Engineer: How does a nanobody grip a site where oily and aromatic side chains lie among charged groups and exposed backbone? The target is a bacterial TfoX/Sxy family protein.

Target sequence: MAQAPDSDFIAHLLEMLEPLGGVSAKRMFGGHGFFRDGLMFGLVADGVFYLKVDQENAADFEEKGLPPFSYEKKDGKVFAMSYRQCPEEALESPLVMKRWAAAAFEAAMRAKQKSPKKPSRTPRNSKP

Starting nanobody: QVQLVESGGGLVQAGDSLTLSCAASGRTSSISEVGWFRQHPGKEREFVASIHVFADITYYADSVKGRFTISRDDVKNMVYLQMNSLKPEDTAVYYCAAKRILRGGRRRNEYVYWGQGTQVTVSS

Predicted structure:
Amino acid sequence: MAQAPDSDFIAHLLEMLEPLGGVSAKRMFGGHGFFRDGLMFGLVADGVFYLKVDQENAADFEEKGLPPFSYEKKDGKVFAMSYRQCPEEALESPLVMKRWAAAAFEAAMRAKQKSPKKPSRTPRNSKP
Amino acid sequence: QVQLVESGGGLVQAGDSLTLSCAASGRTSSISEVGWFRQHPGKEREFVASIHVFADITYYADSVKGRFTISRDDVKNMVYLQMNSLKPEDTAVYYCAAKRILRGGRRRNEYVYWGQGTQVTVSS
Repeated sequence: MAQAPDSDFIAHLLEMLEPLGGVSAKRMFGGHGFFRDGLMFGLVADGVFYLKVDQENAADFEEKGLPPFSYEKKDGKVFAMSYRQCPEEALESPLVMKRWAAAAFEAAMRAKQKSPKKPSRTPRNSKP
Repeated sequence: QVQLVESGGGLVQAGDSLTLSCAASGRTSSISEVGWFRQHPGKEREFVASIHVFADITYYADSVKGRFTISRDDVKNMVYLQMNSLKPEDTAVYYCAAKRILRGGRRRNEYVYWGQGTQVTVSS
């Protein structure tokens, strides 16, 4: 019980993320979300750590061929999730992780600035 | 393996509300999206609603928009379908279903885990 693989990996990631500062991990169904200042910038699903991506930081991920987190196809359109796999070198170095995670957090901040005002208690009832 | 178990079905009158629950167990870390489907007597299953695990994204079929709400409990691995203003045409067996996480840019994204279903009957 004290040595569950996901819990060890989450603890390792928090250690690697220490130089960024202010990071917490929260359960999200069977995975985890990684937050700073109330914004999710990373997630773990099925043992893989993913970082938030937008147009400003996508080139670094594309250069390394880092795959996106799952696709969704409701109406035949392809919508890539705005997360891509964290490079392996960041998993082993807090300084490398800080660079990648800081860029992911900046992407999360940009996404929040672009969001229209949302009713805090109203369920969403729309398609993208 | 993932197991999905629905509950909360029953017999209600038109205009009533009902909440369905879906409990996920097993390798739930492999789930990316949970949805509800329903099957009317003699008909094929149809999509009702879905919710993403890691994003604030939900989808609803046109026939239930404004009446049904899908939500999740991330700690208990539960997904709920709140059904308001029920109509006789909502009578069906309701199924919980889940998509597994797909890696790399693959486009196939389908519901591979299914529950046994729960009956909802709405009388006039």

Analyst: It has to cover the oily patches without stranding polar groups. Every structure and binding change here is a computational prediction, not an observation. Numbering is sequential along each chain, and all mutations are in the binder.

Engineer: Does the Ile101→Val candidate, in CDR3, bind better or worse than the start?

Analyst: Better, by prediction, so it is carried forward. The start has no reliable pose, whereas Val101 rests against target Ala45 and Phe69. A compact hydrophobic group plausibly suits that patch, but there are no earlier contacts to compare.

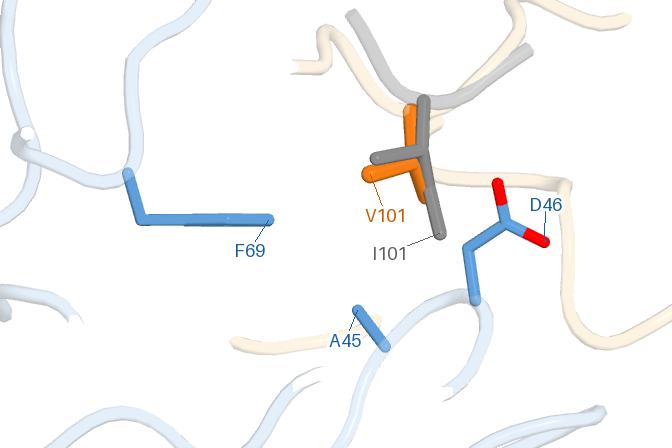
Ile101→Val, with the old side chain gray, the new orange, and target Ala45, Asp46 and Phe69 blue. In every panel, a dashed line is a polar contact in that particular model; some don't hold up in repeat predictions, and the text doesn't count them.

Engineer: What is the verdict on Ser29→Thr in CDR1?

Analyst: Detrimental, in the model. Both residues touch target Gly30 and share a backbone hydrogen bond with Asp46. Binder Val53 loses target Met28, so the extra methyl may act indirectly.

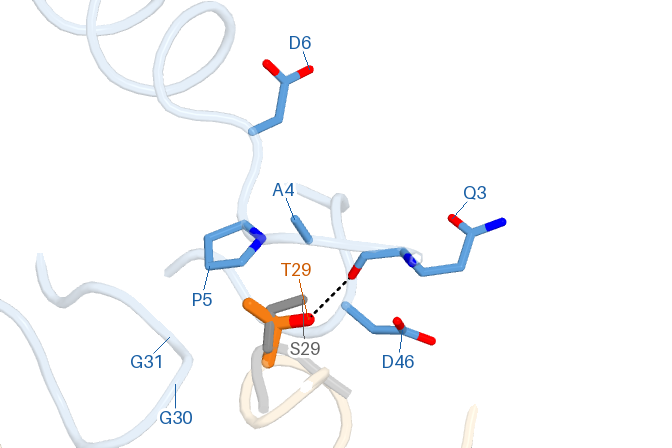
Ser29→Thr beside target Gly30 and Asp46.

Engineer: Does Tyr59→Ser in CDR2, with Tyr111→His in CDR3, improve, impair or maintain binding?

Analyst: It is predicted to improve it, and both are kept. Position 59 gives up target Lys73, and neither residue at 111 has a steady contact. The pose shifts, bringing binder Ser32 onto target Phe69 and binder Phe54 onto target Met40. Neither mutation can be credited alone.

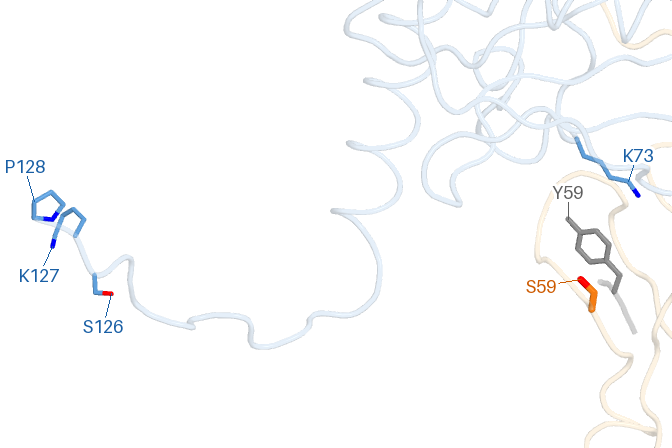
Tyr59→Ser with target Lys73 and Pro128.

Engineer: Does Arg107→Lys in CDR3 make that design a weaker binder?

Analyst: Yes, weaker as modelled. Neither side chain holds the target steadily, but the pose moves, separating binder Ser32 from target Phe69 and binder Arg103 from target Val48. The contacts don't explain why.

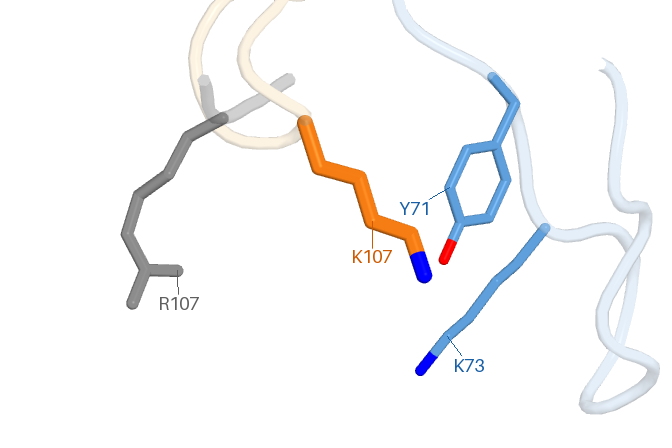
Arg107→Lys with target Tyr71 and Lys73.

Engineer: True or false: Ser30→Met in CDR1 with Phe54→Tyr in CDR2 binds less tightly than the best design so far.

Analyst: True, with a large predicted drop. Met30 keeps target Asp46 but loses Ala45. Tyr54 adds a hydrogen bond to the backbone of target Val44, yet the pose shifts and binder Arg100 loses its salt bridge to target Asp46. Either mutation could be responsible.

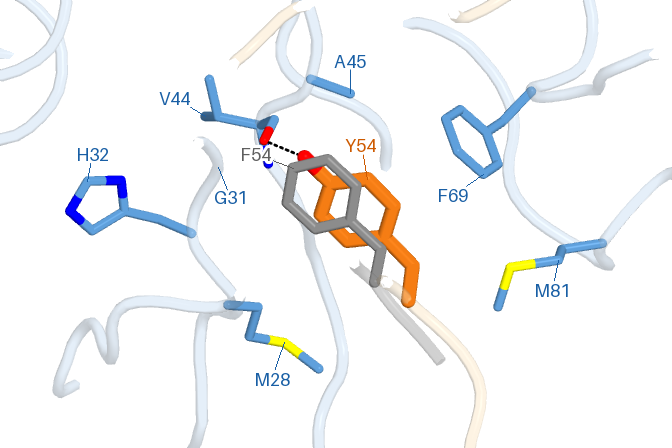
Phe54→Tyr among target Met28, Val44, Phe69 and Met81.

Engineer: I'm considering ordering Ser32→Ala, in CDR1. Better or worse?

Analyst: Far better, the model says, and it becomes the best design so far. Serine touches target Phe69, while alanine touches Tyr71 too. Shedding a hydroxyl probably suits this aromatic surface. In the shifted pose, binder Glu33 also lies against that tyrosine, and binder His52 hydrogen-bonds to it.

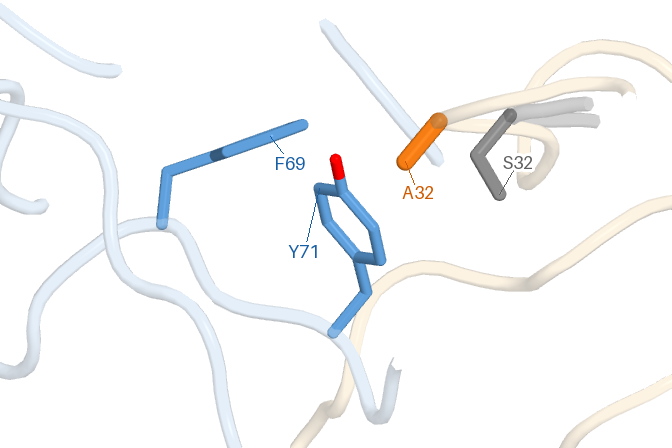
Ser32→Ala beside target Phe69 and Tyr71.

Engineer: Your verdict on Phe54→Tyr with Val101→Tyr?

Analyst: Strongly detrimental to predicted binding. Both keep their neighbours and add hydrogen bonds to the target backbone, Tyr54 at Val44 and Tyr101 at Ala45. Burying hydroxyls or fitting extra bulk may cost more than those bonds repay, though the two effects can't be separated.

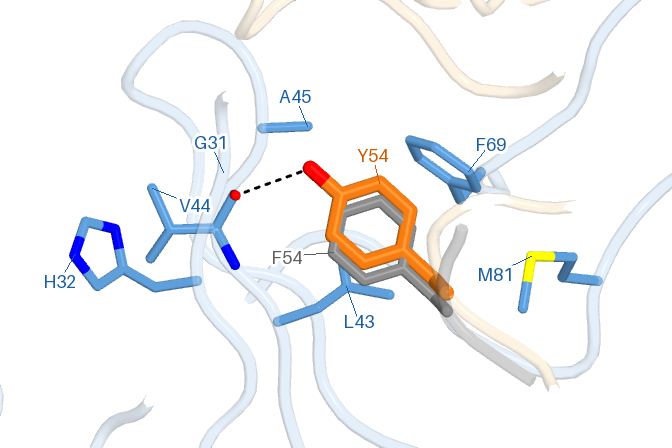
Phe54→Tyr among target Leu43, Val44, Ala45 and Phe69.

Engineer: What do you estimate for Thr28→Ile in CDR1 with Leu102→Ile in CDR3?

Analyst: Binding is expected to stay about the same, so neither is adopted. Ile28 settles against target Gly30, which threonine only grazes. Ile102 keeps the backbone hydrogen bond to target Ser70 and the contacts with Tyr71 and Val78, adding Glu72. The isomers seem to do the same job.

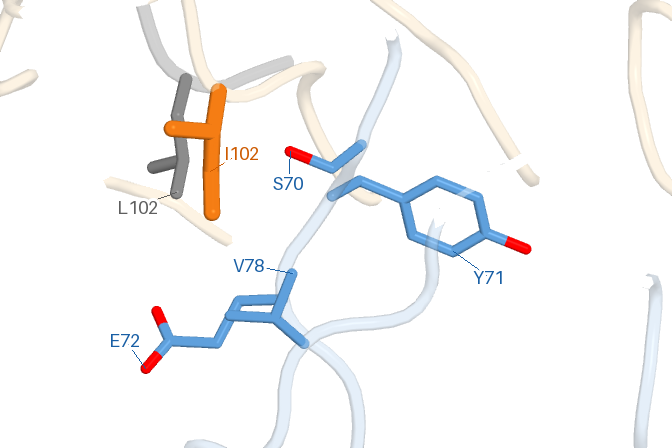
Leu102→Ile with target Ser70, Tyr71, Glu72 and Val78.

Engineer: Does the reversion His111→Tyr weaken binding?

Analyst: Yes, the computed binding is far weaker. In the best design so far, His111 touches target Glu72, while tyrosine finds no steady partner. The pose shifts, and binder Ala32 and Glu33 lose their packing against target Phe69 and Tyr71, respectively. Histidine may help hold this arrangement.

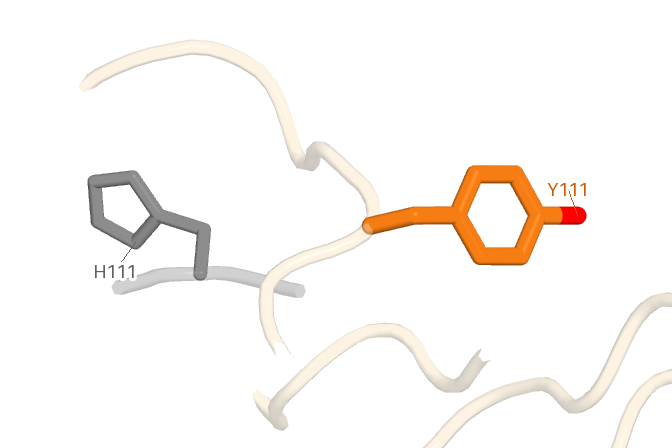
His111→Tyr, with the old binder laid onto the new pose and no target residue close enough to draw.

Engineer: True or false: Ser29→His loosens binding.

Analyst: True, according to the prediction. Histidine retains the backbone hydrogen bond with target Asp46 and adds packing there, so the contacts don't account for the loss.

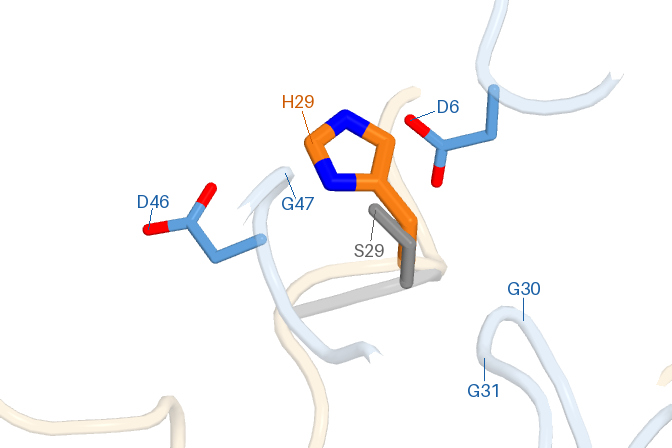
Ser29→His near target Gly30 and Asp46.

Engineer: Would His52→Met, in CDR2, bind better or worse?

Analyst: Predicted binding improves, and the mutation is kept. Methionine gives up the hydrogen bond and packing with target Tyr71, keeps Met81 and reaches Phe79. A flexible, nonpolar chain probably fits those two well. Binder Phe47, in the framework, also picks up target Lys74.

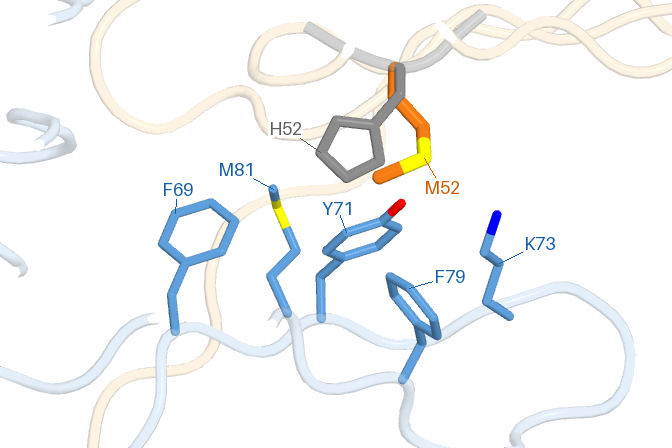
His52→Met with target Tyr71, Phe79 and Met81.

Engineer: And the verdict on going back with Val101→Ile?

Analyst: Neutral in the model, so valine stays. Isoleucine adds target Ala45 to Asp46 and Phe69, while binder Lys99 loses its hydrogen bond to the backbone of target Glu72. Valine's early advantage apparently depends on the surrounding sequence.

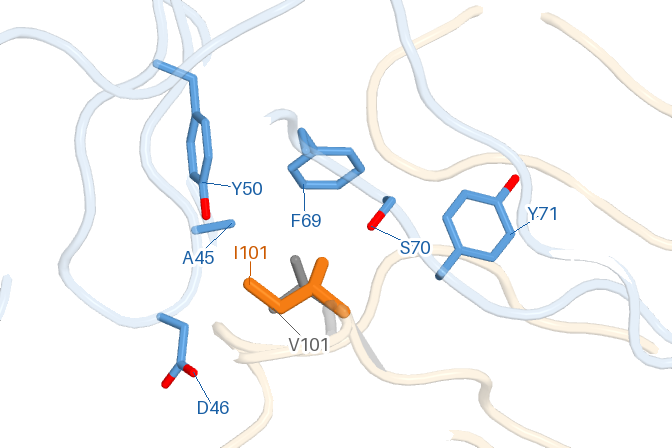
Val101→Ile beside target Ala45, Asp46 and Phe69.

Engineer: Does Ser29→Trp improve, impair or maintain binding?

Analyst: It is expected to impair it severely. The backbone bond to target Asp46 survives, and the ring adds contacts with target Ala4 and Pro5. Threonine, histidine and tryptophan all trail serine, which suggests this position prefers something small.

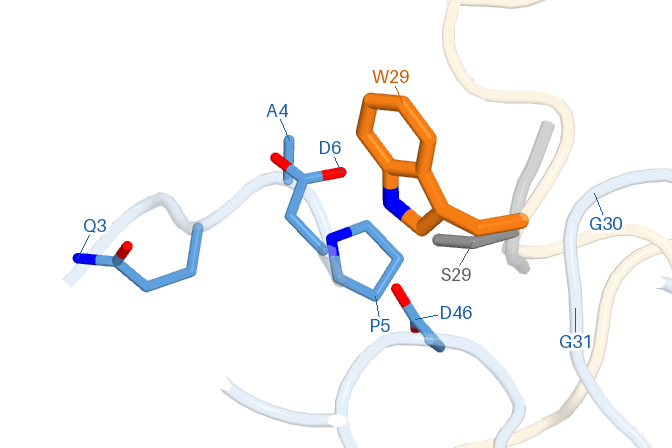
Ser29→Trp near target Ala4, Pro5 and Asp46.

Engineer: Does Thr28→His with Met52→Asn make a weaker binder?

Analyst: Yes, much weaker by prediction. Position 28 trades a glancing touch on target Phe29 and Gly30 for one on Asp46. Asn52 hydrogen-bonds to target Tyr71 but abandons Phe79 and Met81. Lost hydrophobic packing is a plausible cause, though this candidate doesn't isolate it.

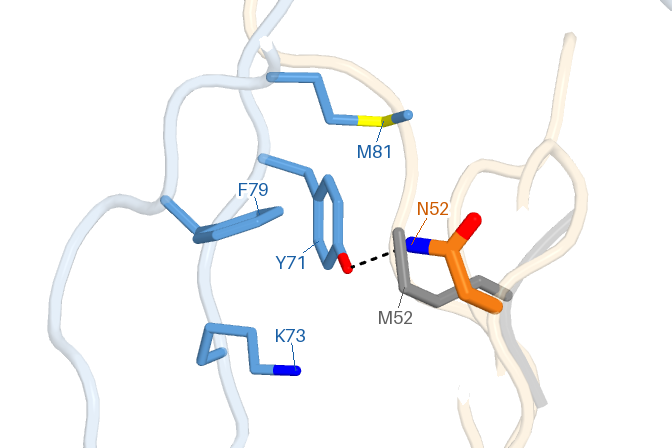
Met52→Asn with target Tyr71, Phe79 and Met81.

Engineer: True or false: Ser30→Leu binds less tightly than the best design so far.

Analyst: False; modelled binding is roughly equal, and serine stays. Either residue lies against target Asp46. Binder Arg100 gains a salt bridge to that aspartate without evident benefit.

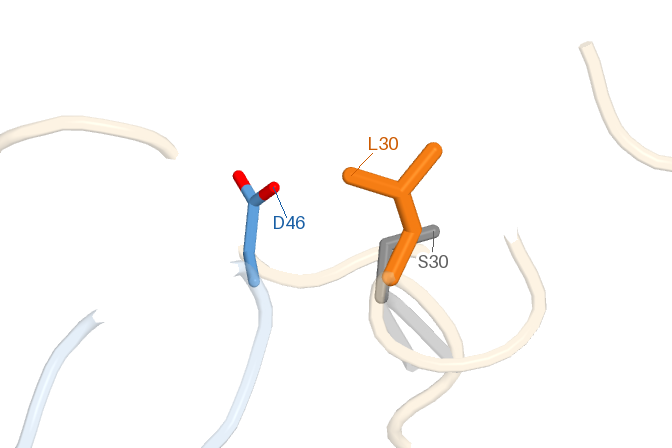
Ser30→Leu beside target Asp46.

Engineer: If I order Ala32→Tyr, should I expect better or worse binding?

Analyst: Expect far worse. Tyrosine keeps target Tyr71 but loses Phe69. The pose shifts, costing binder Glu33 its hydrogen bond and packing with target Tyr71 and its salt bridge to target Lys73. The ring is probably too large for the space.

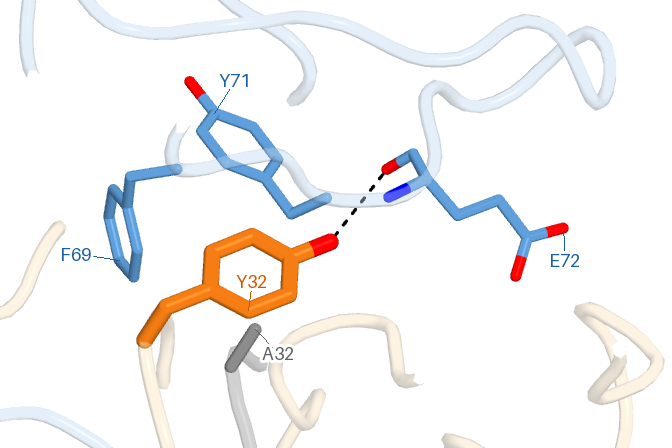
Ala32→Tyr with target Phe69, Tyr71 and Glu72.

Engineer: Which design comes out best overall?

Analyst: The one carrying Ser32→Ala, His52→Met, Tyr59→Ser, Ile101→Val and Tyr111→His. It has a confidently modelled interface and is predicted to bind far better than the start.

Its sequence: QVQLVESGGGLVQAGDSLTLSCAASGRTSSIAEVGWFRQHPGKEREFVASIMVFADITSYADSVKGRFTISRDDVKNMVYLQMNSLKPEDTAVYYCAAKRVLRGGRRRNEHVYWGQGTQVTVSS

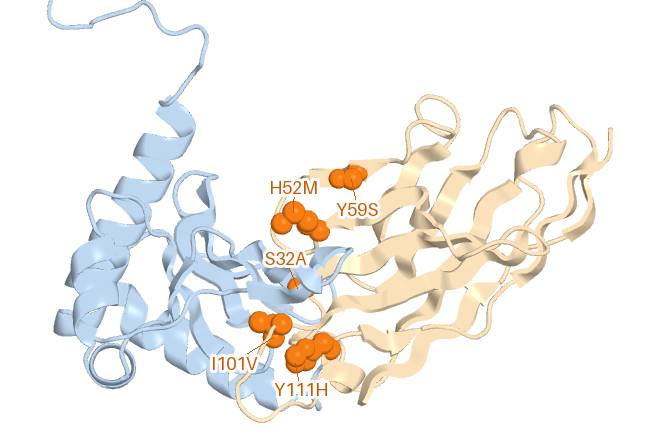
The final complex, with the target pale blue, the binder pale orange and side chains that differ from the start as orange spheres.

Engineer: So what does this target want from a binder?

Analyst: The predictions favor closely fitted nonpolar side chains: small Ala32 against target Phe69 and Tyr71, flexible Met52 against target Phe79 and Met81, valine or isoleucine at binder position 101, and a leucine-like residue at 102. Binder Phe54 covers target Met28, Leu43 and Phe69, while binder Ile31, Val34, Val53 and framework residues surround target Phe29.

Polar contacts complete the modelled grip. Binder Arg27 and Arg103 form salt bridges with target Asp46, and binder Glu33 with target Lys73. Binder Ser29 and Leu102 pair with the target backbone, and His111 is preferred over tyrosine beside target Glu72.

The predictions argue against bulk at binder positions 29 and 32. Tyrosine at 54 or 101 and asparagine at 52 are also suspect, though they appear only in paired mutations. An extra contact or hydrogen bond is not, by itself, a reason to expect tighter binding.